# Designing a Minibinder for the Acidic Face of a Response Regulator

The most distinctive residue of this site is an aspartate. Response regulators are typically switched on when a conserved aspartate receives a phosphoryl group, and here that residue sits among several other acidic side chains. The target is a response regulator from Nocardioides sp., possibly one domain of it, and the binder is a small helical protein of 89 residues.

Target sequence: MTPASTPLRFLVVDDDEDMREVLVRVVERMGHAVDQASDGAKAVEALARRSYDVMLLDLSMPRMTGEDVLRWLRRHPQSAAGVRVIVVSAWAESRVNALTALGVDAVLPKPLLAEQLRELLEGRARSESA

Starting binder sequence: MPRLTRDYRRAAKNFLRAVQRAAERGEKRPNEEIKRAAQELVKYKLEEKKRNPKVARGVFKVMARVLYDPKVDFKDAAEELDSILRAAD

Folding the sequences together gives this model.
Amino acid sequence: MTPASTPLRFLVVDDDEDMREVLVRVVERMGHAVDQASDGAKAVEALARRSYDVMLLDLSMPRMTGEDVLRWLRRHPQSAAGVRVIVVSAWAESRVNALTALGVDAVLPKPLLAEQLRELLEGRARSESA
Amino acid sequence: MPRLTRDYRRAAKNFLRAVQRAAERGEKRPNEEIKRAAQELVKYKLEEKKRNPKVARGVFKVMARVLYDPKVDFKDAAEELDSILRAAD
């Protein structure tokens, strides 16, 4: 029996439209609502206008990088409230320590697989006591 | 038209070989070799897309079918990818 809950609302931020399409498809197939942002400026505009549960954030964007979006959130706690930030990166393994220091909730590799995201969102199922 | 960068071409060929090996074994779902090769290929996609947008998009679409389409035929995907890479040489 599926618990009675509303879908989460995601913001997907990536300047590569091909990769963004994939991320959107993954999120939608999990049953969640999703908005898109094609750059950091559009991401901060979206964050200022609407509450999100999860942001999937690319770091390597021109002009306003993913790190700049993270710094913007730090300066705007009303927009940051309740948002779980998950970085999705082609270079995930080389950035984990720096991203943890910026307050990112998780880092997942590109290309994103639905199982990885589901496991992260569910948490409890993967932390079963041995 | 600019030639493919060395790193991108190597990553794309490694992905192709991973899919070919999986096809030879009769596998129908992406294995860990394929997933790791996809991760490596994606590292170079954005830069190559600036140089060779059609090639980068074509390669990415084949990769996406391999990873996300449960009905994909790995042999057909490999042949399509090989064709794209040969045309880009």

The aspartate in question is Asp58 of the target. Close by lie Asp15, Asp16, Glu17 and Asp18, also the target's, and beyond them a greasier stretch: Met19 and Val22 on a helix, then Pro109, Lys110, Pro111, Leu112 and Leu113. The binder meets this surface with its helices 2 and 3. In the starting model, binder residues Lys45, Lys49 and Arg57 face the acids, Phe60 lies over Met19 and Val22, and Ala38, Gln39 and Val42 cover Pro111.

Each variant below is compared with the incumbent, the best design so far. Structures and outcomes alike are computed; no measurement has confirmed them.

## 1. Arg57Tyr with Tyr68Met

This variant makes two changes on the binder's helix 3, Arg57Tyr and Tyr68Met, and the result is a large predicted loss. The incumbent stays. Arg57 had formed salt bridges with the target's Glu17 and Asp18; Tyr57 only rests against Asp18. Tyr68 had touched Val22 and hydrogen-bonded to the backbone of Leu112, whereas Met68 lies against Val22 and Val26 without that bond. Losing two polar contacts at once may be the cause, but the pair cannot show which change matters more.

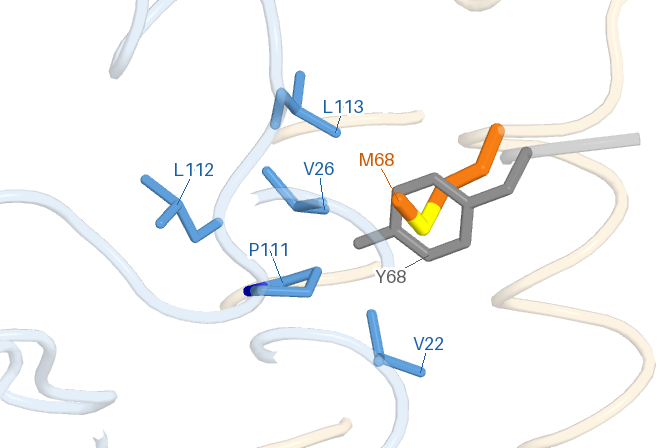
Tyr68Met on the binder, with the old side chain in gray, the new one in orange and the target's Val22, Val26, Pro111, Leu112 and Leu113 in blue. These views use one predicted model apiece and draw its polar contacts as dashes; some don't hold up in repeat predictions, and the text doesn't count them.

## 2. Gln39Trp with Arg57Asn

Here Gln39Trp on helix 2 is combined with Arg57Asn on helix 3. Predicted binding is far weaker, and the incumbent is kept. Gln39 had lain against the target's Pro111, and Arg57 had bridged Glu17 and Asp18. In the variant, the model cannot place either new side chain reliably, so neither offers a dependable replacement contact. Tryptophan's bulk is a possible reason, though this pair alone cannot separate it from the loss of arginine's charge.

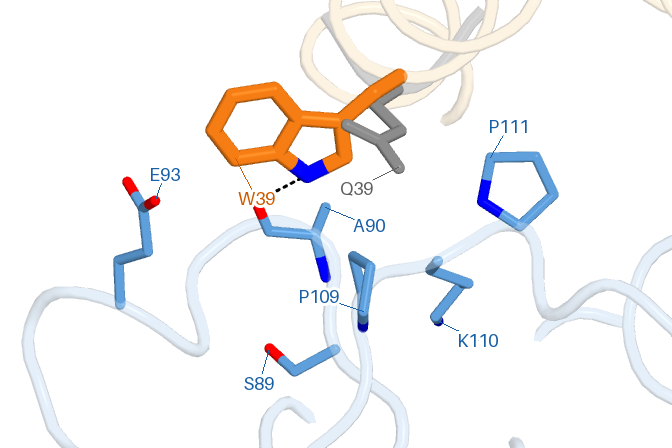
Gln39Trp on the binder, near the target's Ser89, Ala90, Glu93, Pro109, Lys110 and Pro111.

## 3. Arg57Ala with Tyr68Ile

The next variant carries Arg57Ala and Tyr68Ile, both on helix 3, and it is expected to hurt binding badly. Nothing is carried forward. Ala57 has no lasting contact with the target, so both salt bridges disappear. Ile68 moves to the target's Arg25, and its own backbone hydrogen-bonds to Arg29, but the side-chain bond from Tyr68 to the Leu112 backbone is gone. As with the first pair, the joint loss of polar contacts is a plausible reason, and the two changes remain entangled.

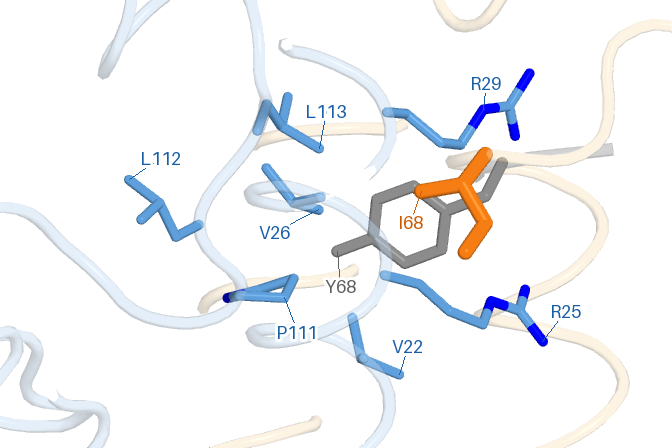
Tyr68Ile on the binder, near the target's Val22, Arg25, Val26, Arg29, Pro111, Leu112 and Leu113.

## 4. Phe60Thr

A single change on helix 3, Phe60Thr, brings a large predicted loss, and the incumbent holds. Phe60 covers three target residues: Asp18, Met19 and Val22. Thr60 reaches only Asp18. The likely reason is size, since threonine is too small to replace the broad, greasy surface that phenylalanine lays over Met19 and Val22. Because nothing else is altered, this result belongs to position 60 alone.

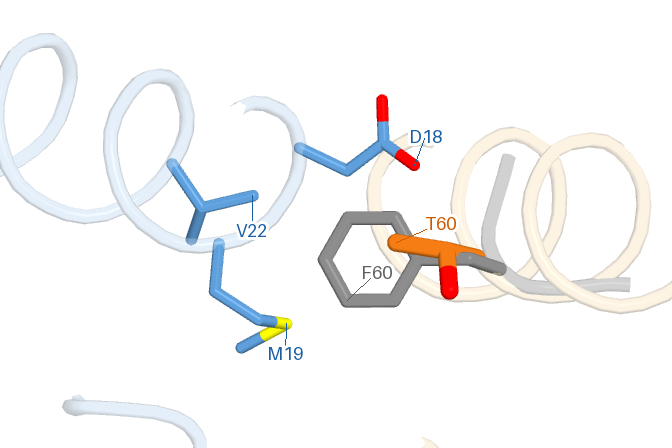
Phe60Thr on the binder, near the target's Asp18, Met19 and Val22.

## 5. Gln39Glu

Gln39Glu, on helix 2, leaves predicted binding about level with the incumbent, which therefore stays. The contact shifts from the target's Pro111 to Pro109, while the binder's Leu67 picks up Leu113. Glutamate is close to glutamine in size, so a plausible reading is that either side chain can rest on one of these neighboring prolines, and that the added negative charge makes little net difference here.

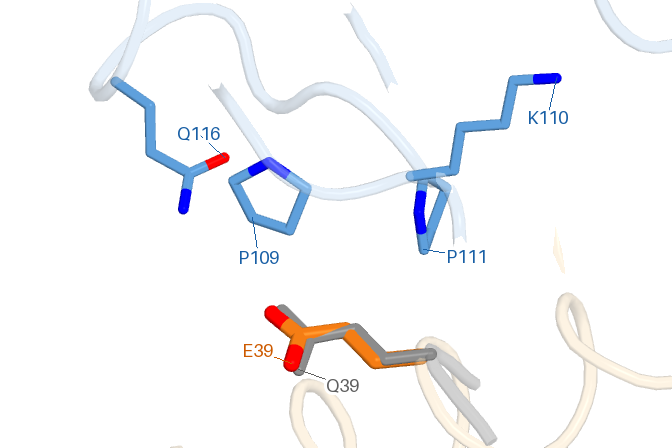
Gln39Glu on the binder, near the target's Pro109, Lys110, Pro111 and Gln116.

## 6. Phe60Trp

Position 60 returns with Phe60Trp, and this time the modelled interface is roughly unchanged in strength. The incumbent is retained. Trp60 touches the same target residues as Phe60 did: Asp18, Met19 and Val22. The cost appears next door, where the binder's Arg57 loses its salt bridges with Glu17 and Asp18. One large aromatic ring system seems able to stand in for another, with no net benefit from the extra size.

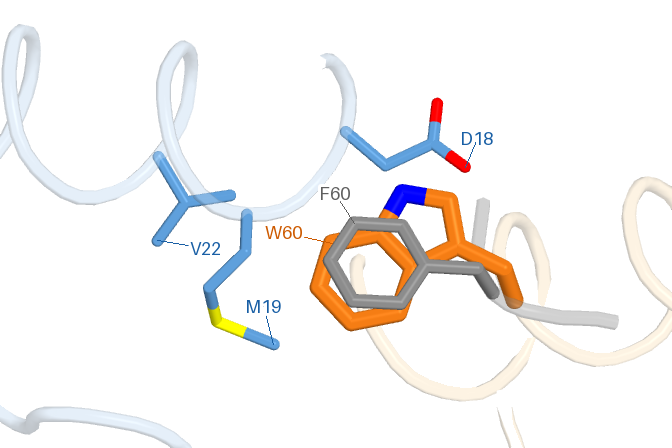
Phe60Trp on the binder, near the target's Asp18, Met19 and Val22.

## 7. Phe60Glu

With Phe60Glu, the predicted interface deteriorates sharply, and the incumbent remains in place. The aromatic contacts with the target's Asp18, Met19 and Val22 vanish, and the model finds no trustworthy position for the glutamate. Charge offers a simple explanation: a negative side chain gains nothing from a hydrophobic patch and is probably repelled by the acids beside it.

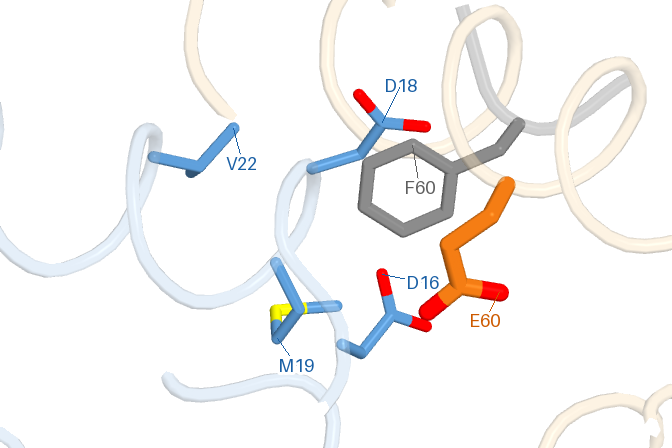
Phe60Glu on the binder, near the target's Asp16, Asp18, Met19 and Val22.

## 8. Arg57Asn

Arg57Asn is now tried alone, and little change is predicted; the incumbent stays. That is surprising from the contacts. Asn57 makes only marginal contact with the target's Asp18, both of arginine's salt bridges are lost, and the binder's Lys49 also gives up its bridge to Asp16. In return, Leu67 gains Leu113. Perhaps the remaining lysines supply enough positive charge. The result also bears on the earlier pair with Gln39Trp: since Arg57Asn alone is tolerated, that loss points to Trp39 or to the combination.

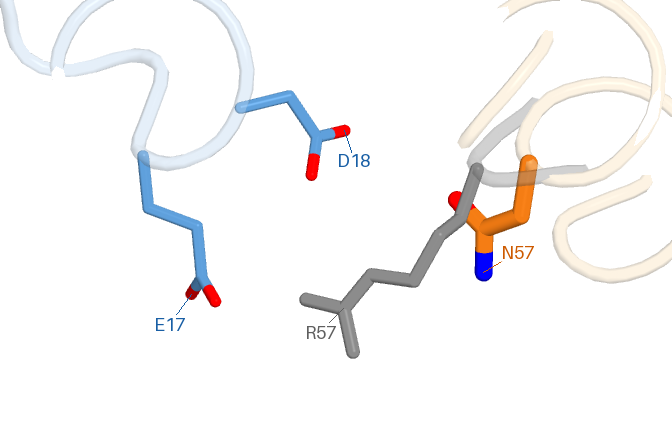
Arg57Asn on the binder, near the target's Glu17 and Asp18.

## 9. Gln39Arg with Glu80Lys

This variant joins Gln39Arg on helix 2 to Glu80Lys on helix 4. Its predicted binding is on a par with the incumbent's, so neither change is adopted. Arg39 moves from the target's Pro111 to Pro109, just as Glu39 did. Position 80 has no steady contact with the target before or after. Position 39 seems to accept a long polar side chain of either charge, though a small effect from one change could be hidden by the other.

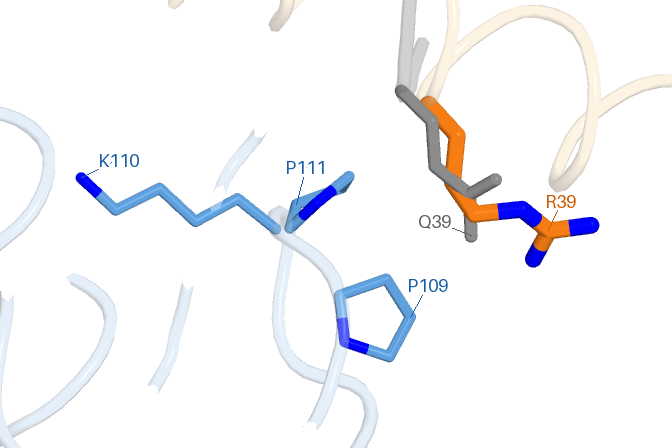
Gln39Arg on the binder, near the target's Pro109, Lys110 and Pro111.

## 10. Leu46Lys

Leu46Lys, on helix 2, gives a predicted gain and becomes the new incumbent. Leu46 had only rested against the target's Asp16. Lys46 forms salt bridges with Asp14, Asp15 and Asp58 and hydrogen-bonds to the backbone of Ser60. There is a drawback, as it also comes near the target's Lys110, which carries the same charge. The likely reason for the improvement is charge: a positive side chain suits a cluster of aspartates far better than a greasy one.

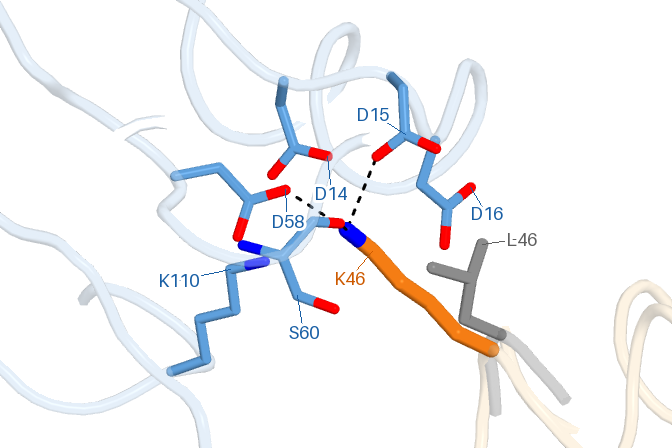
Leu46Lys on the binder, near the target's Asp14, Asp15, Asp16, Asp58, Ser60 and Lys110.

## 11. Lys45Phe with Ala64Val

Built on Lys46, this variant adds Lys45Phe on helix 2 and Ala64Val on helix 3. Predicted binding is stronger again, and both changes are carried forward. Lys45 had bridged the target's Asp16 and Asp18; Phe45 lies against Asp18 and Met19 instead. Val64 makes only slight contact with Val22 and Arg25. Lys46 now also touches Asp16 and is no longer close to Lys110, while the binder's Met63 loses Pro111. Hydrophobic cover over Met19 may outweigh the lost charge, but the two changes were not tested apart.

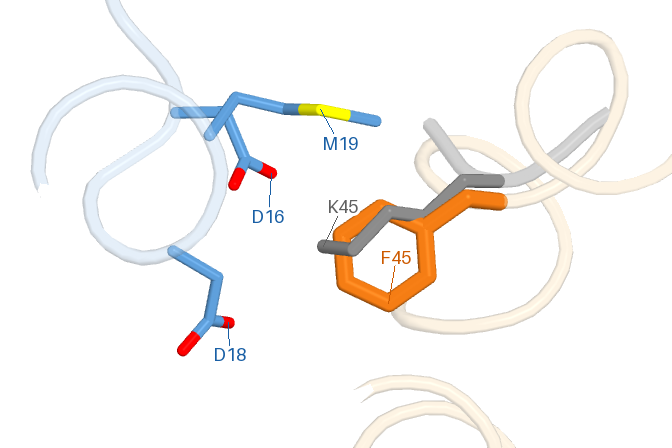
Lys45Phe on the binder, near the target's Asp16, Asp18 and Met19.

## 12. Tyr8Phe with Val59Ile

Tyr8Phe on helix 1 and Val59Ile on helix 3 come together here, and the prediction barely moves. The incumbent stays. Neither position has a steady contact with the target, before or after. Both changes are also conservative: one removes a hydroxyl, the other adds a single carbon. With no direct role at the interface, a flat result is unsurprising.

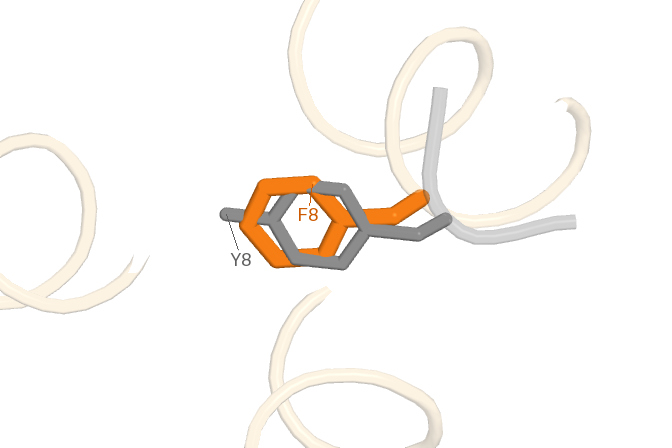
Tyr8Phe on the binder, with no target residue close enough to be drawn.

## 13. Lys35Met

Lys35Met, on helix 2, is predicted to be neutral, and the incumbent is kept. Lys35 lies along the target's Leu113 and forms a salt bridge with Glu115. Met35 keeps the first contact and loses the second. The hydrophobic contact may be enough to hold the balance, which would make this salt bridge a minor contributor.

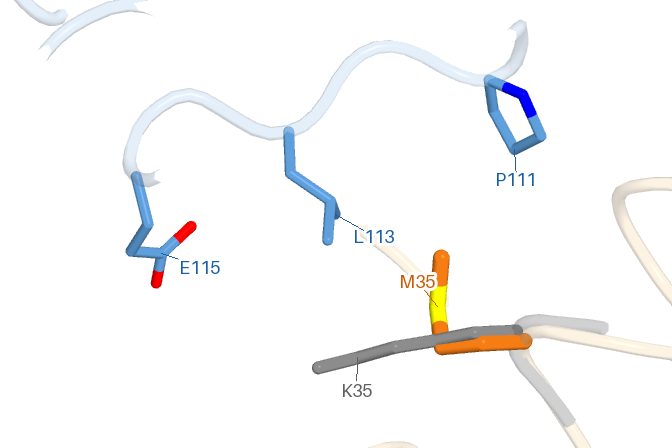
Lys35Met on the binder, near the target's Pro111, Leu113 and Glu115.

## 14. Tyr68Phe

Tyr68Phe, on helix 3, yields no clear predicted difference, so the incumbent is unchanged. The side-chain hydrogen bond to the target's Leu112 backbone is lost with the hydroxyl. Phe68 still covers Val22 and Leu113, adds Val26, and its backbone hydrogen-bonds to Arg29. Keeping the aromatic ring probably compensates for the missing polar contact.

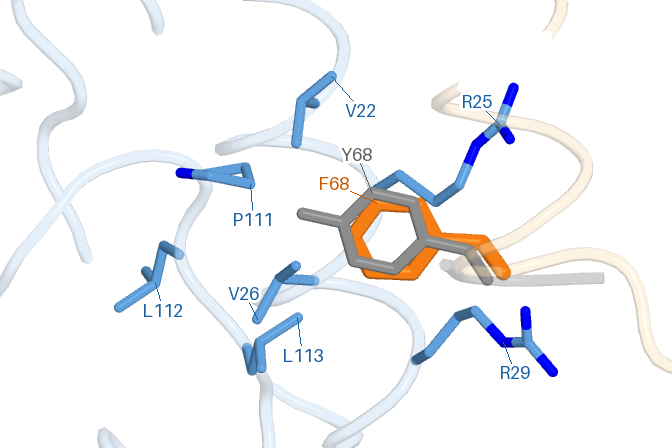
Tyr68Phe on the binder, near the target's Val22, Arg25, Val26, Arg29, Pro111, Leu112 and Leu113.

## 15. Arg57Gln with Tyr68Ser

Two helix 3 positions change again, with Arg57Gln and Tyr68Ser, and predicted binding stays about level. The incumbent remains. Gln57 swaps the salt bridge with the target's Asp18 for a hydrogen bond to the same residue. Ser68 has no steady contact, so Val22, Leu113 and the Leu112 backbone lose their partner. Elsewhere, Met63 regains Pro111 and Leu67 gains Leu113, while Gln39 loses Pro111. These new hydrophobic contacts may offset the losses, though the contacts do not settle it.

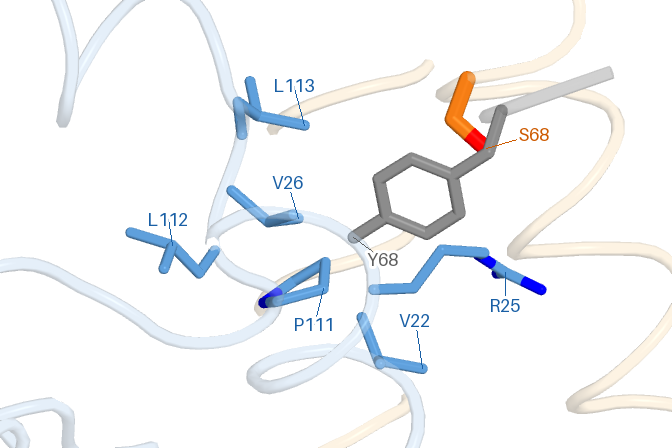
Tyr68Ser on the binder, near the target's Val22, Arg25, Val26, Pro111, Leu112 and Leu113.

## 16. Ala38Gln

Ala38Gln, on helix 2, is expected to hurt considerably, and the incumbent stands. Gln38 still touches the target's Pro111, as Ala38 did. The damage shows in its neighbors: the binder's Gln39 loses Pro111, and Phe45 loses Met19. Glutamine's extra size may disturb a closely fitted part of the interface, although these lost contacts only partly explain so large a drop.

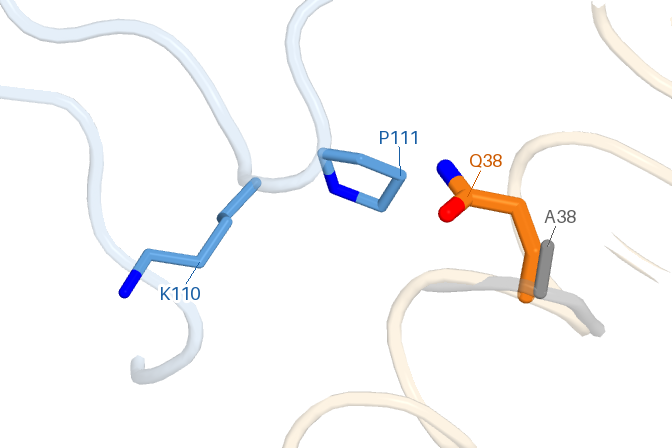
Ala38Gln on the binder, near the target's Lys110 and Pro111.

## The best design and what this target wants

The overall best is the design carrying Leu46Lys, Lys45Phe and Ala64Val, predicted to be far better than the start.

Final binder sequence: MPRLTRDYRRAAKNFLRAVQRAAERGEKRPNEEIKRAAQELVKYFKEEKKRNPKVARGVFKVMVRVLYDPKVDFKDAAEELDSILRAAD

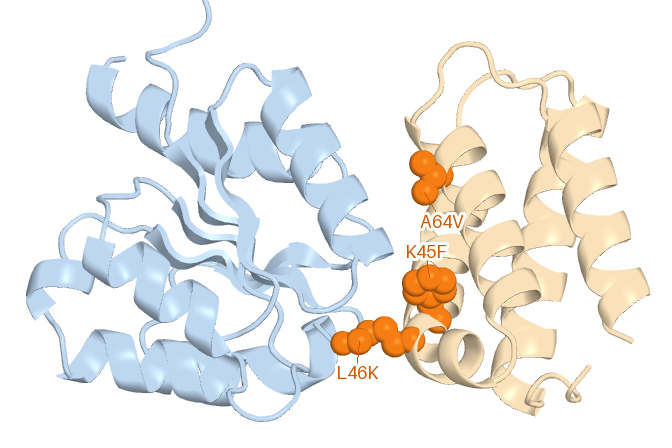
The whole final complex, with the target in pale blue, the binder in pale orange and the side chains that differ from the start shown as orange spheres.

The predictions favor a binder that matches the two characters of this surface. Toward the acidic pocket, they favor a positive side chain at position 46, where lysine reaches Asp15 and Asp58. Toward Met19 and Val22, they favor a large aromatic at position 60: phenylalanine and tryptophan do equally well, while threonine and glutamate bring large predicted losses. Phenylalanine at 45 appears to extend that greasy cover, but its credit is shared with Val64.

Against Pro111, alanine is the better choice at 38, since the larger glutamine is costly. Position 39 tolerates glutamine, glutamate and probably arginine; tryptophan is best avoided, with the caution that it was only tried alongside Arg57Asn.

Other positions are more forgiving. Methionine can replace Lys35, and asparagine can replace Arg57. Tyr68 accepts phenylalanine, and even serine when paired with Gln57, yet methionine and isoleucine appear there only in losing pairs that also changed Arg57. Val42, Lys43, Lys49 and Leu67 also touch the target in the final model, but none was varied, so their importance remains open.